User: An arginine, with a lysine beside it on the same helix, marks a nanobody's site on this archaeal CBS domain-containing protein.

The target is: MSNTTYVVIRYVVKMTMEQEMETRISVREIMTKEVVTAEGDMRASVAGEKMIAHNVGSLIIVEDGKPVGIVTERDMVRKIISENITPGSVTLRDLMTQPLISIRGDESLDEAARKMMRLDIRRLPVVEENKLVGIVTDTDIIAVSPGLTDILTNLIEMNRDHPPFSETKKISQGICERCDELSGTLEVIDGTSVCESCKDEIFR

The starting nanobody is: EVQLVESGGGLVQAGGSLGLSCSASGLIFSLSEMGWYRQAPGKQREFVARINAGGYTIYADTVKGRFTISRDNAKNTVYLQMNSLKPEDTAVYYCSSMTFNGRTYWGQGTLVTVSS

Predicted structure:
């Protein structure tokens, strides 16, 4: 066994062990419990004031005590401003993204990070028995889980339309959605993030 | 790859009706917000109608009461029923899809011509 092969094997084993330790931390342990919410019949103009007053970029929409959707600042821009719609004429129910994509509090940080990456979302409401109990973000996971930092950093940079490094192809670090392995190079093929090995199998 | 394919365009007389459809593939349709936009010659593309995943709809003021957007999640298809058509409704109509992460996809368009 060459020294290069031995070093690569030791590195992979170390990264795997660190990932397993960090993924045992549950979402409930790091989530923000104070979640800013709104009812579905709230007008978008009032919701904008609420976002400013609470210094939040999103509102979780609750109807009959149940979390049903989300409205973000980007939704306000894309769905109201860019389309020349009067904000007082529409409700959050008309604008919200639904169904609400959520996670349970007993799920691991690894599961949360994978769900964020797979669905290209940066925050997950935490829901237990149809009750909103918190919210977790990609930055919350990064702060606690250094082993997931490269995965989630790539997600943040993808949402800004700029990967961490420049190449002729946009290649990102993260978890391959086909084989579920960590990869230093991912490419999006048919809406799925795949590693080089899986890419080669697709194009064989 | 996300593909949106519009159909149903054509020539219709003022006061008439026309139904458009858009087949979607390569996305999770039931989670997508679907919409219709239009572009008349020499003008910017403008919003017509949108339907979110829960079935709630928003219409441009210029089409309210005349146009109806609907979706069939089993067929991965969004529809635009256009009634009481006017010559100013003449445009290329584009299907759009917005995923919950905010990425937008467009079809190639279908021409609707309303003659007087």
């Amino acid at each position: 066994m060459s020294n290069t092969t031995y070093v690569v094997i030791r590195y992979v084993v170390k990264m795997t062990m660190e990932q397993e330790m960090e993924t045992r931390i549950s979402v409930r342990e790091i989530m923000t419990k104070e979640v800013v919410t709104a009812e579905g019949d709230m007008r978008a103009s009032v919701a904008g004031e609420k976002m400013i007053a609470h210094n939040v970029g999103s509102l979780i929409i609750v109807e009959d005590g149940k979390p049903v959707g989300i409205v973000t600042e980007r939704d306000m821009v894309r769905k109201i401003i860019s389309e020349n719609i009067t904000p007082g004429s529409v409700t959050l129910r008309d604008l919200m993204t639904q169904p609400l994509i959520s996670i349970r509090g007993d799920e691991s940080l690894d599961e949360a990070a994978r769900k964020m990456m797979r669905l290209d979302i940066r925050r997950l409401p935490v829901v237990e028995e149809n009750k909103l109990v918190g919210i977790v973000t990609d930055t919350d996971i990064i702060a606690v889980s250094p082993g997931l930092t490269d995965i989630l950093t790539n997600l943040i940079e993808m949402n800004r339309d700029h990967p961490p490094f420049s190449e002729t192809k946009k290649i990102s670090q993260g978890i391959c959605e086909r084989c579920d392995e960590l990869s230093g190079t991912l490419e999006v093929i048919d809406g799925t993030s795949v590693c080089e090995s899986c890419k080669d199998e697709i194009f064989r | 790859e996300v593909q949106l394919v519009e159909s149903g365009g054509g020539l219709v007389q003022a006061g008439g009706s026309l139904g458009l459809s858009c087949s979607a593939s390569g996305l999770i349709f039931s989670l997508s917000e679907m919409g219709w936009y239009r572009q008349a010659p020499g003008k910017q593309r403008e919003f017509v109608a949108r339907i979110n995943a829960g079935g709630y709809t928003i219409y441009a003021d210029t089409v309210k009461g005349r146009f109806t957007i609907s979706r069939d999640n089993a067929k991965n298809t969004v529809y635009l029923q256009m009634n009481s058509l006017k010559p100013e409704d003449t445009a290329v109509y584009y299907c759009s899809s917005m995923t919950f992460n905010g990425r937008t996809y467009w079809g190639q368009g279908t021409l609707v011509t309303v003659s007087s």

How do they meet?

Reply: All structures and outcomes here are computed, so experiments might show different effects on binding. Numbering runs sequentially along each chain. That arginine, target R78, meets the binder's CDR3 loop, while target K79 pairs with binder E33 in CDR1. CDR2 lies along the target from V90 to Q98, and framework residues Y37 and F47 meet target E83.

User: What does S30F+Y56N+F100I do to the binder?

Reply: Predicted binding is reduced. In CDR3, F100 rests on target L119 and I121, whereas the smaller isoleucine meets target T97 and I101 in a shifted pose. Binder position 56 still touches target R93, and position 30 still lacks a steady partner.

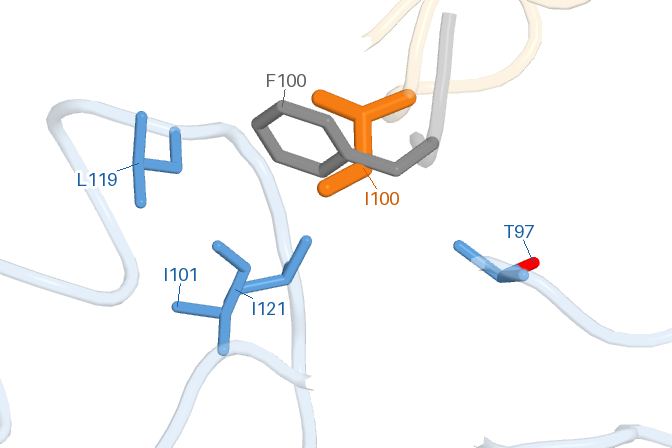
F100I is shown with the old side chain gray, the new one orange, and target T97, I101, L119 and I121 blue. In every panel, a dashed line is a polar contact in that particular model; the description keeps to bonds found in a majority of the models.

User: And S30V+N52V+G54N?

Reply: The calculation strongly disfavors it and finds no reliable placement. In CDR2, N52 hydrogen-bonds to target Q98 and the backbone of target R93 and M96, while G54's backbone also bonds to that glutamine. Valine's side chain cannot hydrogen-bond, which may contribute.

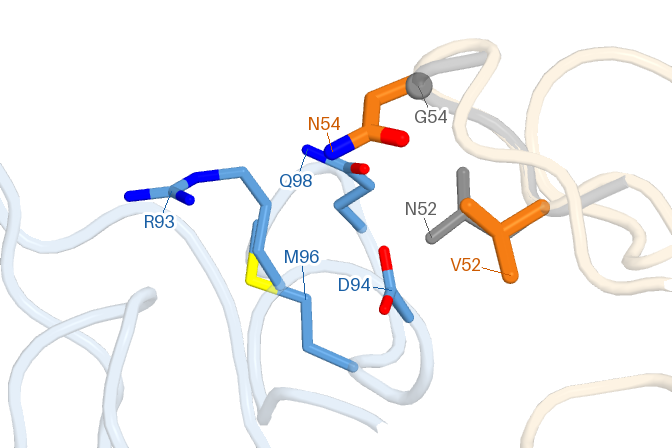
N52V+G54N is overlaid on the earlier pose, near target R93, M96 and Q98.

User: What about S32N+A53G+I58L?

Reply: It is expected to reduce affinity. Binder I58 sits against target V90 and D94, which leucine only grazes, so side-chain shape may matter. Binder G53 trades packing on target Q98 for a backbone hydrogen bond, and position 32 stays without a steady contact.

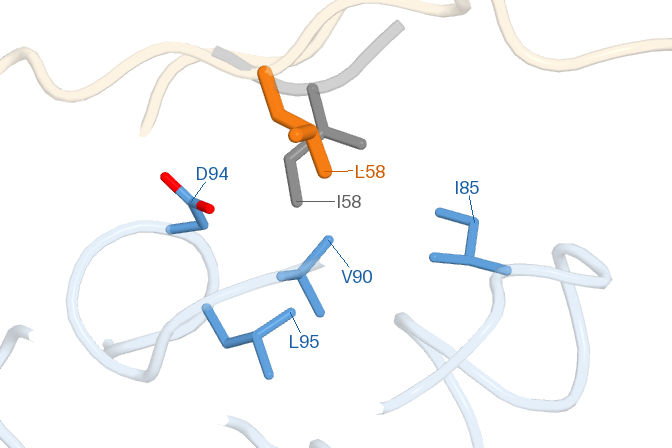
I58L appears beside target I85, V90, D94 and L95.

User: How does R50Y+A53P+G102V fare?

Reply: Predicted binding is sharply reduced, and the pose is uncertain. Tyrosine lacks the charge behind binder R50's salt bridge to target E83. Proline and valine also restrict the backbone where binder A53 meets target Q98 and binder G102 bonds to target R78.

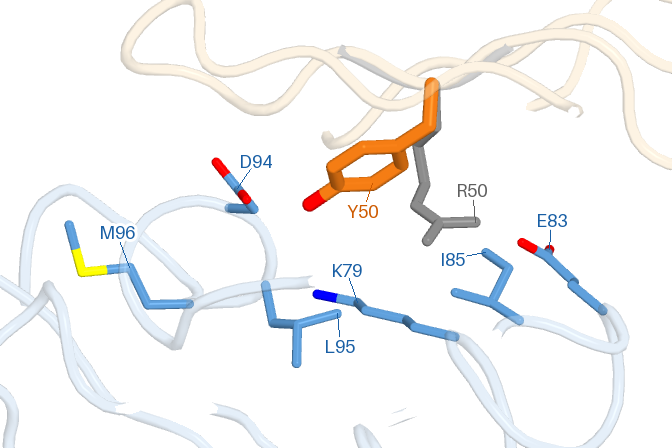
R50Y is placed on the earlier pose, near target K79 and E83.

User: What happens with R50K+N52I+G54N+G102E?

Reply: This variant is heavily disfavored, with no dependable pose. Lysine keeps binder R50's charge, but isoleucine removes N52's hydrogen-bonding amide. Two binder glycines whose backbones bond to target Q98 and R78 also gain side chains, so several causes are plausible.

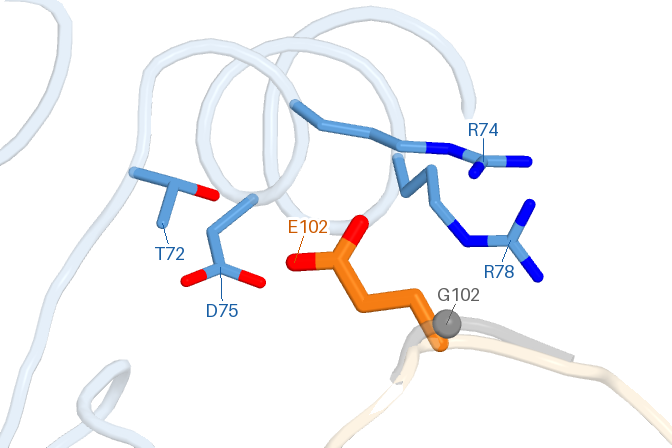
G102E is overlaid on the earlier pose, near target R74, D75 and R78.

User: And L31T+E33V+A53V+T104G?

Reply: A large drop in affinity is expected, and the binder has no clear placement. The swaps remove the acid paired with target K79 and the threonine bonded to target R78, and alter the residues lying on target Q98 and P99. Losing those polar partners may be costly.

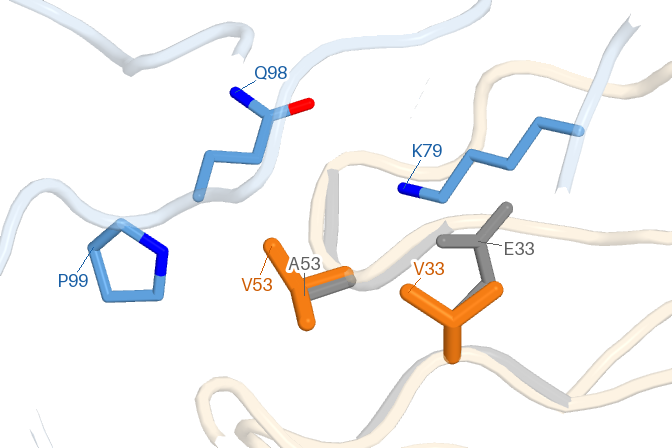
E33V+A53V is set on the earlier pose, beside target K79, Q98 and P99.

User: What of N52T+A53W+G102D?

Reply: Predicted binding is greatly reduced, with no trustworthy pose. Threonine may be too short to reproduce binder N52's bonds to the target backbone, while tryptophan and aspartate could crowd the approaches to target Q98 and R78.

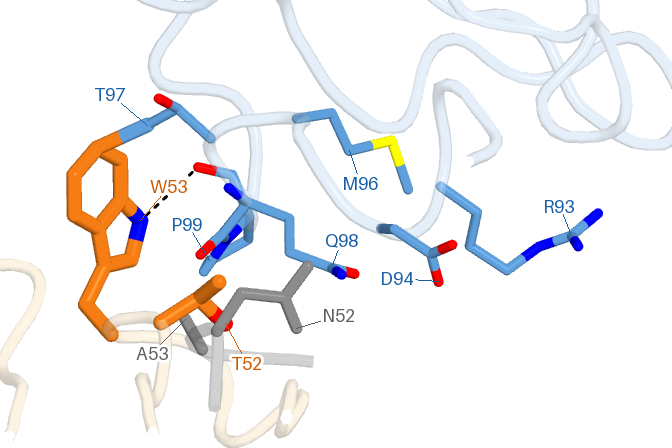
N52T+A53W is shown with target R93, M96, Q98 and P99.

User: How about G54R+I58N+F100Y?

Reply: It is strongly disfavored, and its placement is unresolved. Asparagine puts a polar group where binder I58 covers target V90, and tyrosine adds a hydroxyl to the ring lying on target L119 and I121. Either could disturb nonpolar packing, as arginine could disturb the backbone bond to target Q98.

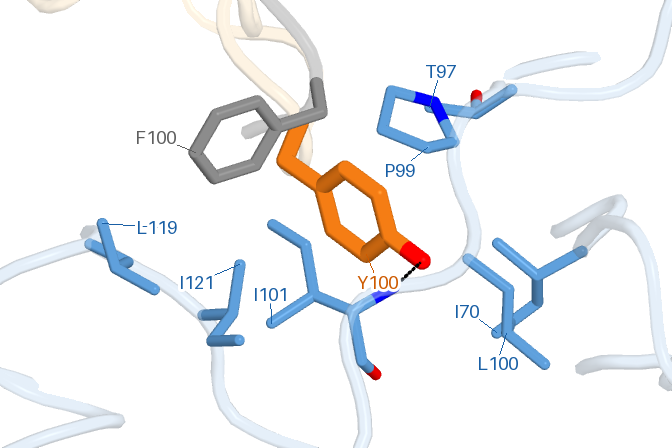
F100Y appears among target T97, I101, L119 and I121.

User: What does E33D+F100Q+T104K do?

Reply: It is expected to enhance affinity and replaces the start as the current lead. The shorter D33 keeps the salt bridge to target K79. Q100 leaves target L119 and I121 to lie on T97 and hydrogen-bond to the target backbone at Q98 and P99. K104 exchanges a bond to target R78 for a salt bridge with target E83. These polar matches may outweigh what the shifted pose loses: binder G102's bond to target R78 and binder R103's bridge to target D120.

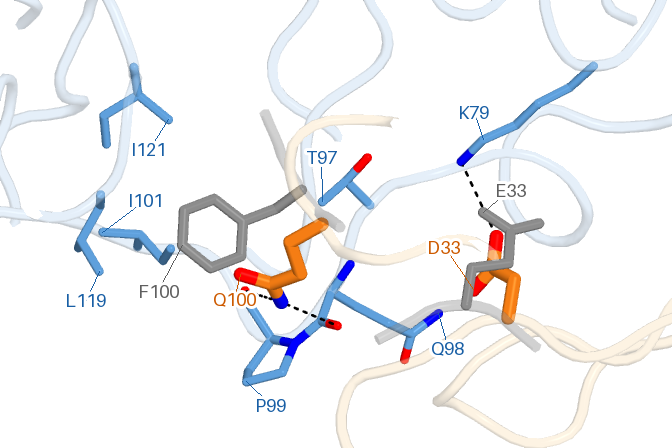
E33D+F100Q is shown with target K79, T97, Q98 and P99.

User: On that lead, what about A53N+I58R+Q100N+G102P?

Reply: Predicted binding is far weaker, with no reliable pose. Arginine brings charge and length to the contact with target V90, asparagine shortens the amide reaching the target backbone, and proline constrains CDR3. Any could contribute.

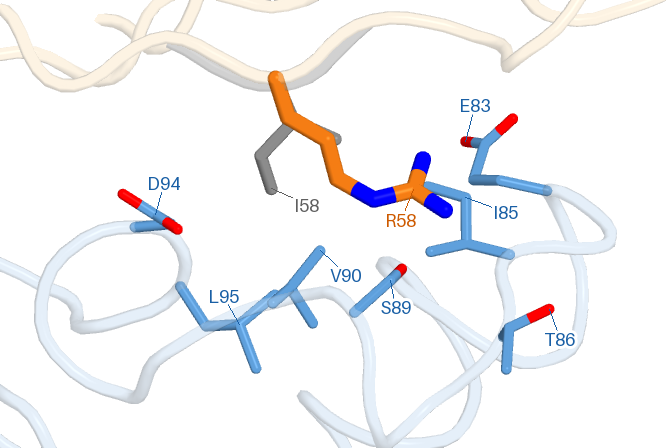
I58R is overlaid on the earlier pose, near target I85, V90 and D94.

User: And S30Y+M34Q+A53G+T57A?

Reply: The calculation favors it, making it the current lead. In CDR1, Y30 lies against target P99, where serine had no steady partner; aromatic rings often pack well on proline. As the pose moves, binder I28 reaches target L119 and binder L31 reaches target I101. G53 only brushes target Q98, and binder positions 34 and 57 still make little or no contact. No swap can be credited alone.

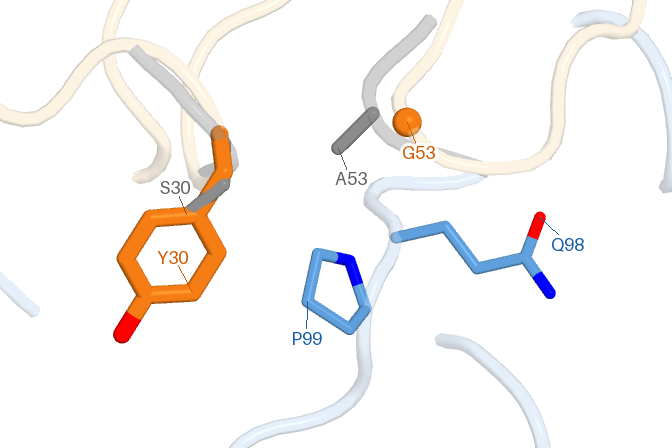
S30Y+A53G is shown near target Q98 and P99, with the old binder overlaid on the new pose.

User: What comes of Y30D+N52Y+T99N?

Reply: It is expected to reduce affinity severely, and no convincing pose emerges. Aspartate removes the ring on target P99, while tyrosine may be too bulky where binder N52 bonds to the target backbone. Binder T99 had only a marginal contact with target D120.

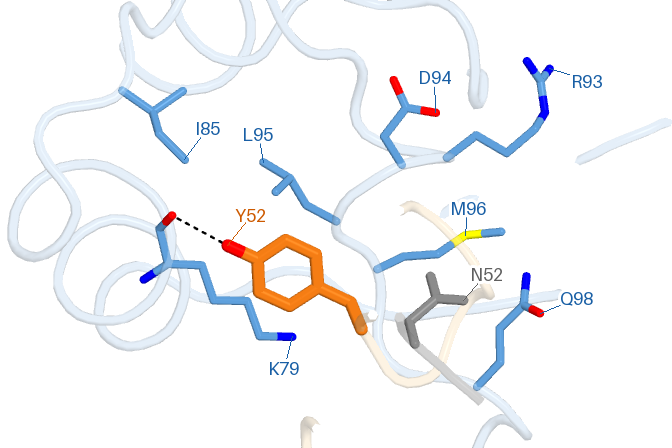
N52Y appears beside target R93, M96 and Q98.

User: How does L31M+G53R+Y56N compare?

Reply: Predicted binding is much reduced. Binder L31 touches target P99, I101 and L119, but methionine keeps only the proline. R53 comes close to target K79, suggesting charge repulsion. Although N56 still meets target R93, the shifted pose loses binder R50's salt bridge and Y30's packing on target P99.

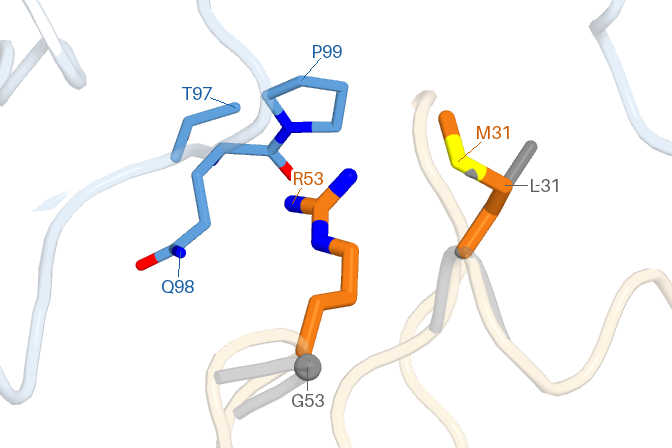
L31M+G53R is shown near target T97, Q98 and P99, with the old binder placed on the new pose.

User: What about L31I+S32L+M98E?

Reply: Predicted binding is improved, and this becomes the current lead. In CDR3, M98 merely rests against target R78 and K79, whereas glutamate forms a salt bridge with that arginine, a plausible source of the gain. I31 keeps leucine's partners, and L32, like serine, has none that persist. The pose adjusts, bringing binder T99 onto target D120 and binder N101's backbone to target R74, while binder I28 leaves target L119.

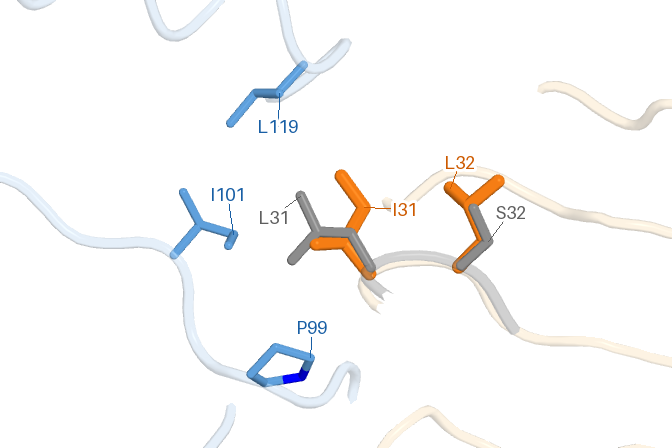
L31I+S32L is shown by target P99, I101 and L119, with the old binder overlaid on the new pose.

User: And N52H+I58Q+R103Y+Y105S?

Reply: The calculation disfavors it by a wide margin and cannot settle on a pose. Binder N52's backbone partners, I58's packing around target V90 and R103's salt bridge to target D120, present again in this lead, are all put at risk. Binder Y105 had no steady contact to lose.

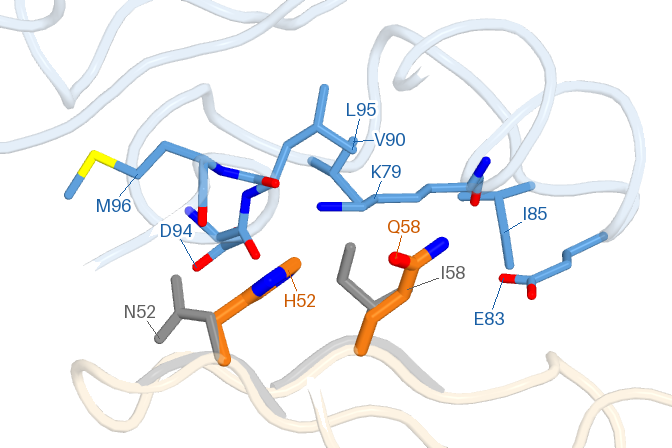
N52H+I58Q is set on the earlier pose, near target I85, V90, D94 and M96.

User: What does G54N+K104V+Y105Q do?

Reply: Affinity is expected to fall. N54 packs against target Q98 and P99 and V104 against target R78, both replacing faint contacts, while position 105 stays free. However, the shift takes binder Y30 off target P99 and binder F47 off target I85, and breaks N52's bond to target R93. Those losses may outweigh the gains.

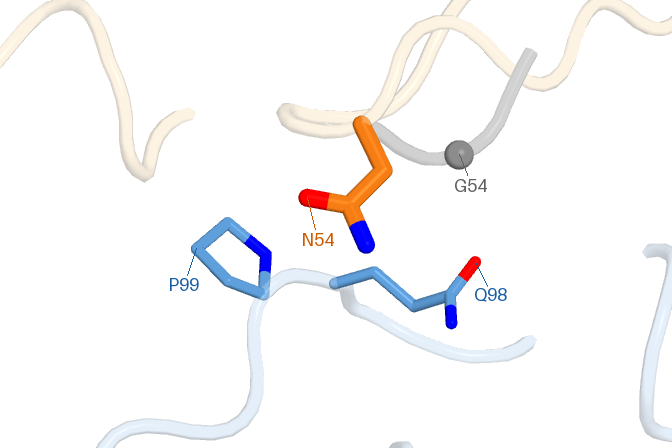
G54N appears beside target Q98 and P99.

User: How about Y30S+I31L+Q100Y?

Reply: It is disfavored by the calculation. Y100 adds hydrogen bonds to target R78 and P99, but serine scarcely reaches that proline and leucine loses target L119. Binder T99 also lets go of target D120, so local gains seem to cost contacts elsewhere.

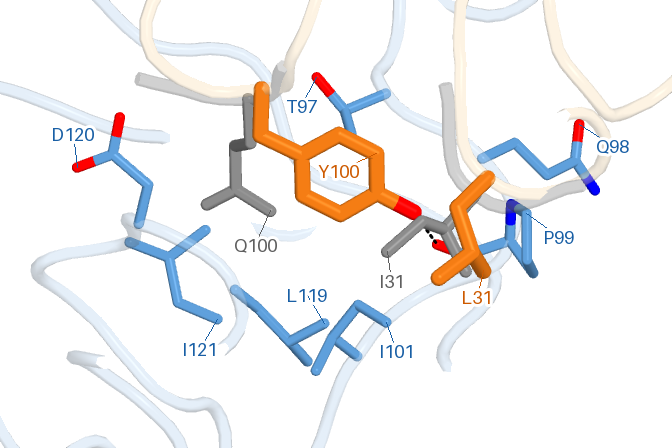
I31L+Q100Y is shown with target T97, P99, I101, L119 and I121.

User: And Y30H+Y59N+N101V+G102F?

Reply: Predicted binding is greatly reduced. V101 still lies on target D120 and R122 but loses asparagine's hydrogen bonds to target D120 and N159. F102 presses against target R74, D75 and R78, where glycine hardly made contact, and may displace the loop. H30 only skims target P99, and binder position 59 remains peripheral.

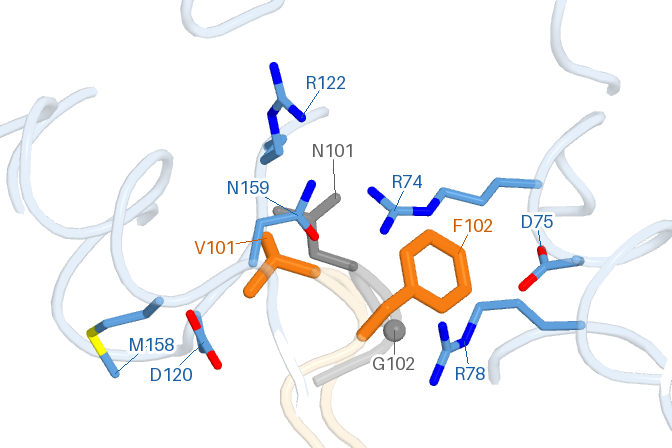
N101V+G102F is shown near target R74, R78, D120 and N159, with the old binder placed on the new pose.

User: Which design comes out best overall?

Reply: The one carrying S30Y+L31I+S32L+E33D+M34Q+A53G+T57A+M98E+F100Q+T104K. Its predicted binding is far better than the start's, and its interface is modelled with confidence.

Its sequence is: EVQLVESGGGLVQAGGSLGLSCSASGLIFYILDQGWYRQAPGKQREFVARINGGGYAIYADTVKGRFTISRDNAKNTVYLQMNSLKPEDTAVYYCSSETQNGRKYWGQGTLVTVSS

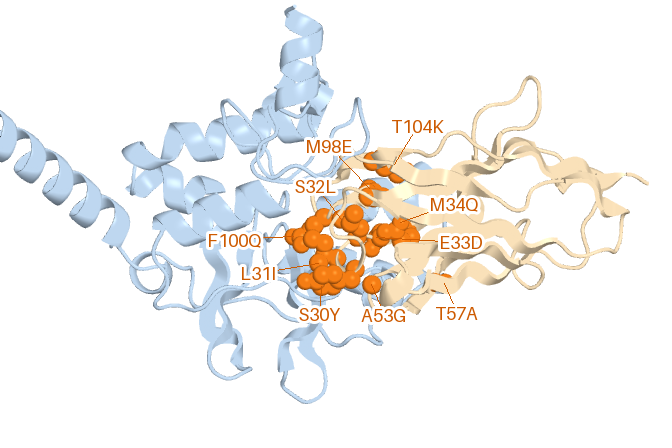
The final complex shows the target in pale blue and the binder in pale orange, with side chains changed from the start as orange spheres.

User: What does this target want from a binder?

Reply: The predictions favor matched charges: acids at binder positions 33 and 98 for target K79 and R78, and arginines at 50 and 103 for target E83 and D120. For packing, they favor an aromatic ring at 30 on target P99, a branched nonpolar residue at 31 across target P99, I101 and L119, and isoleucine at 58 against target I85, V90 and L95. Small amides suit position 52, facing the target backbone, and 101, facing target D120 and N159. Binder Y37, F47, Y56, T99 and Q100 support these contacts.

The calculation disfavors every variant that replaces binder R50, N52 or I58, puts a side chain on G54 or G102, or enlarges position 53 beyond alanine. Because the swaps always come in groups, these are patterns to avoid rather than isolated effects of single residues.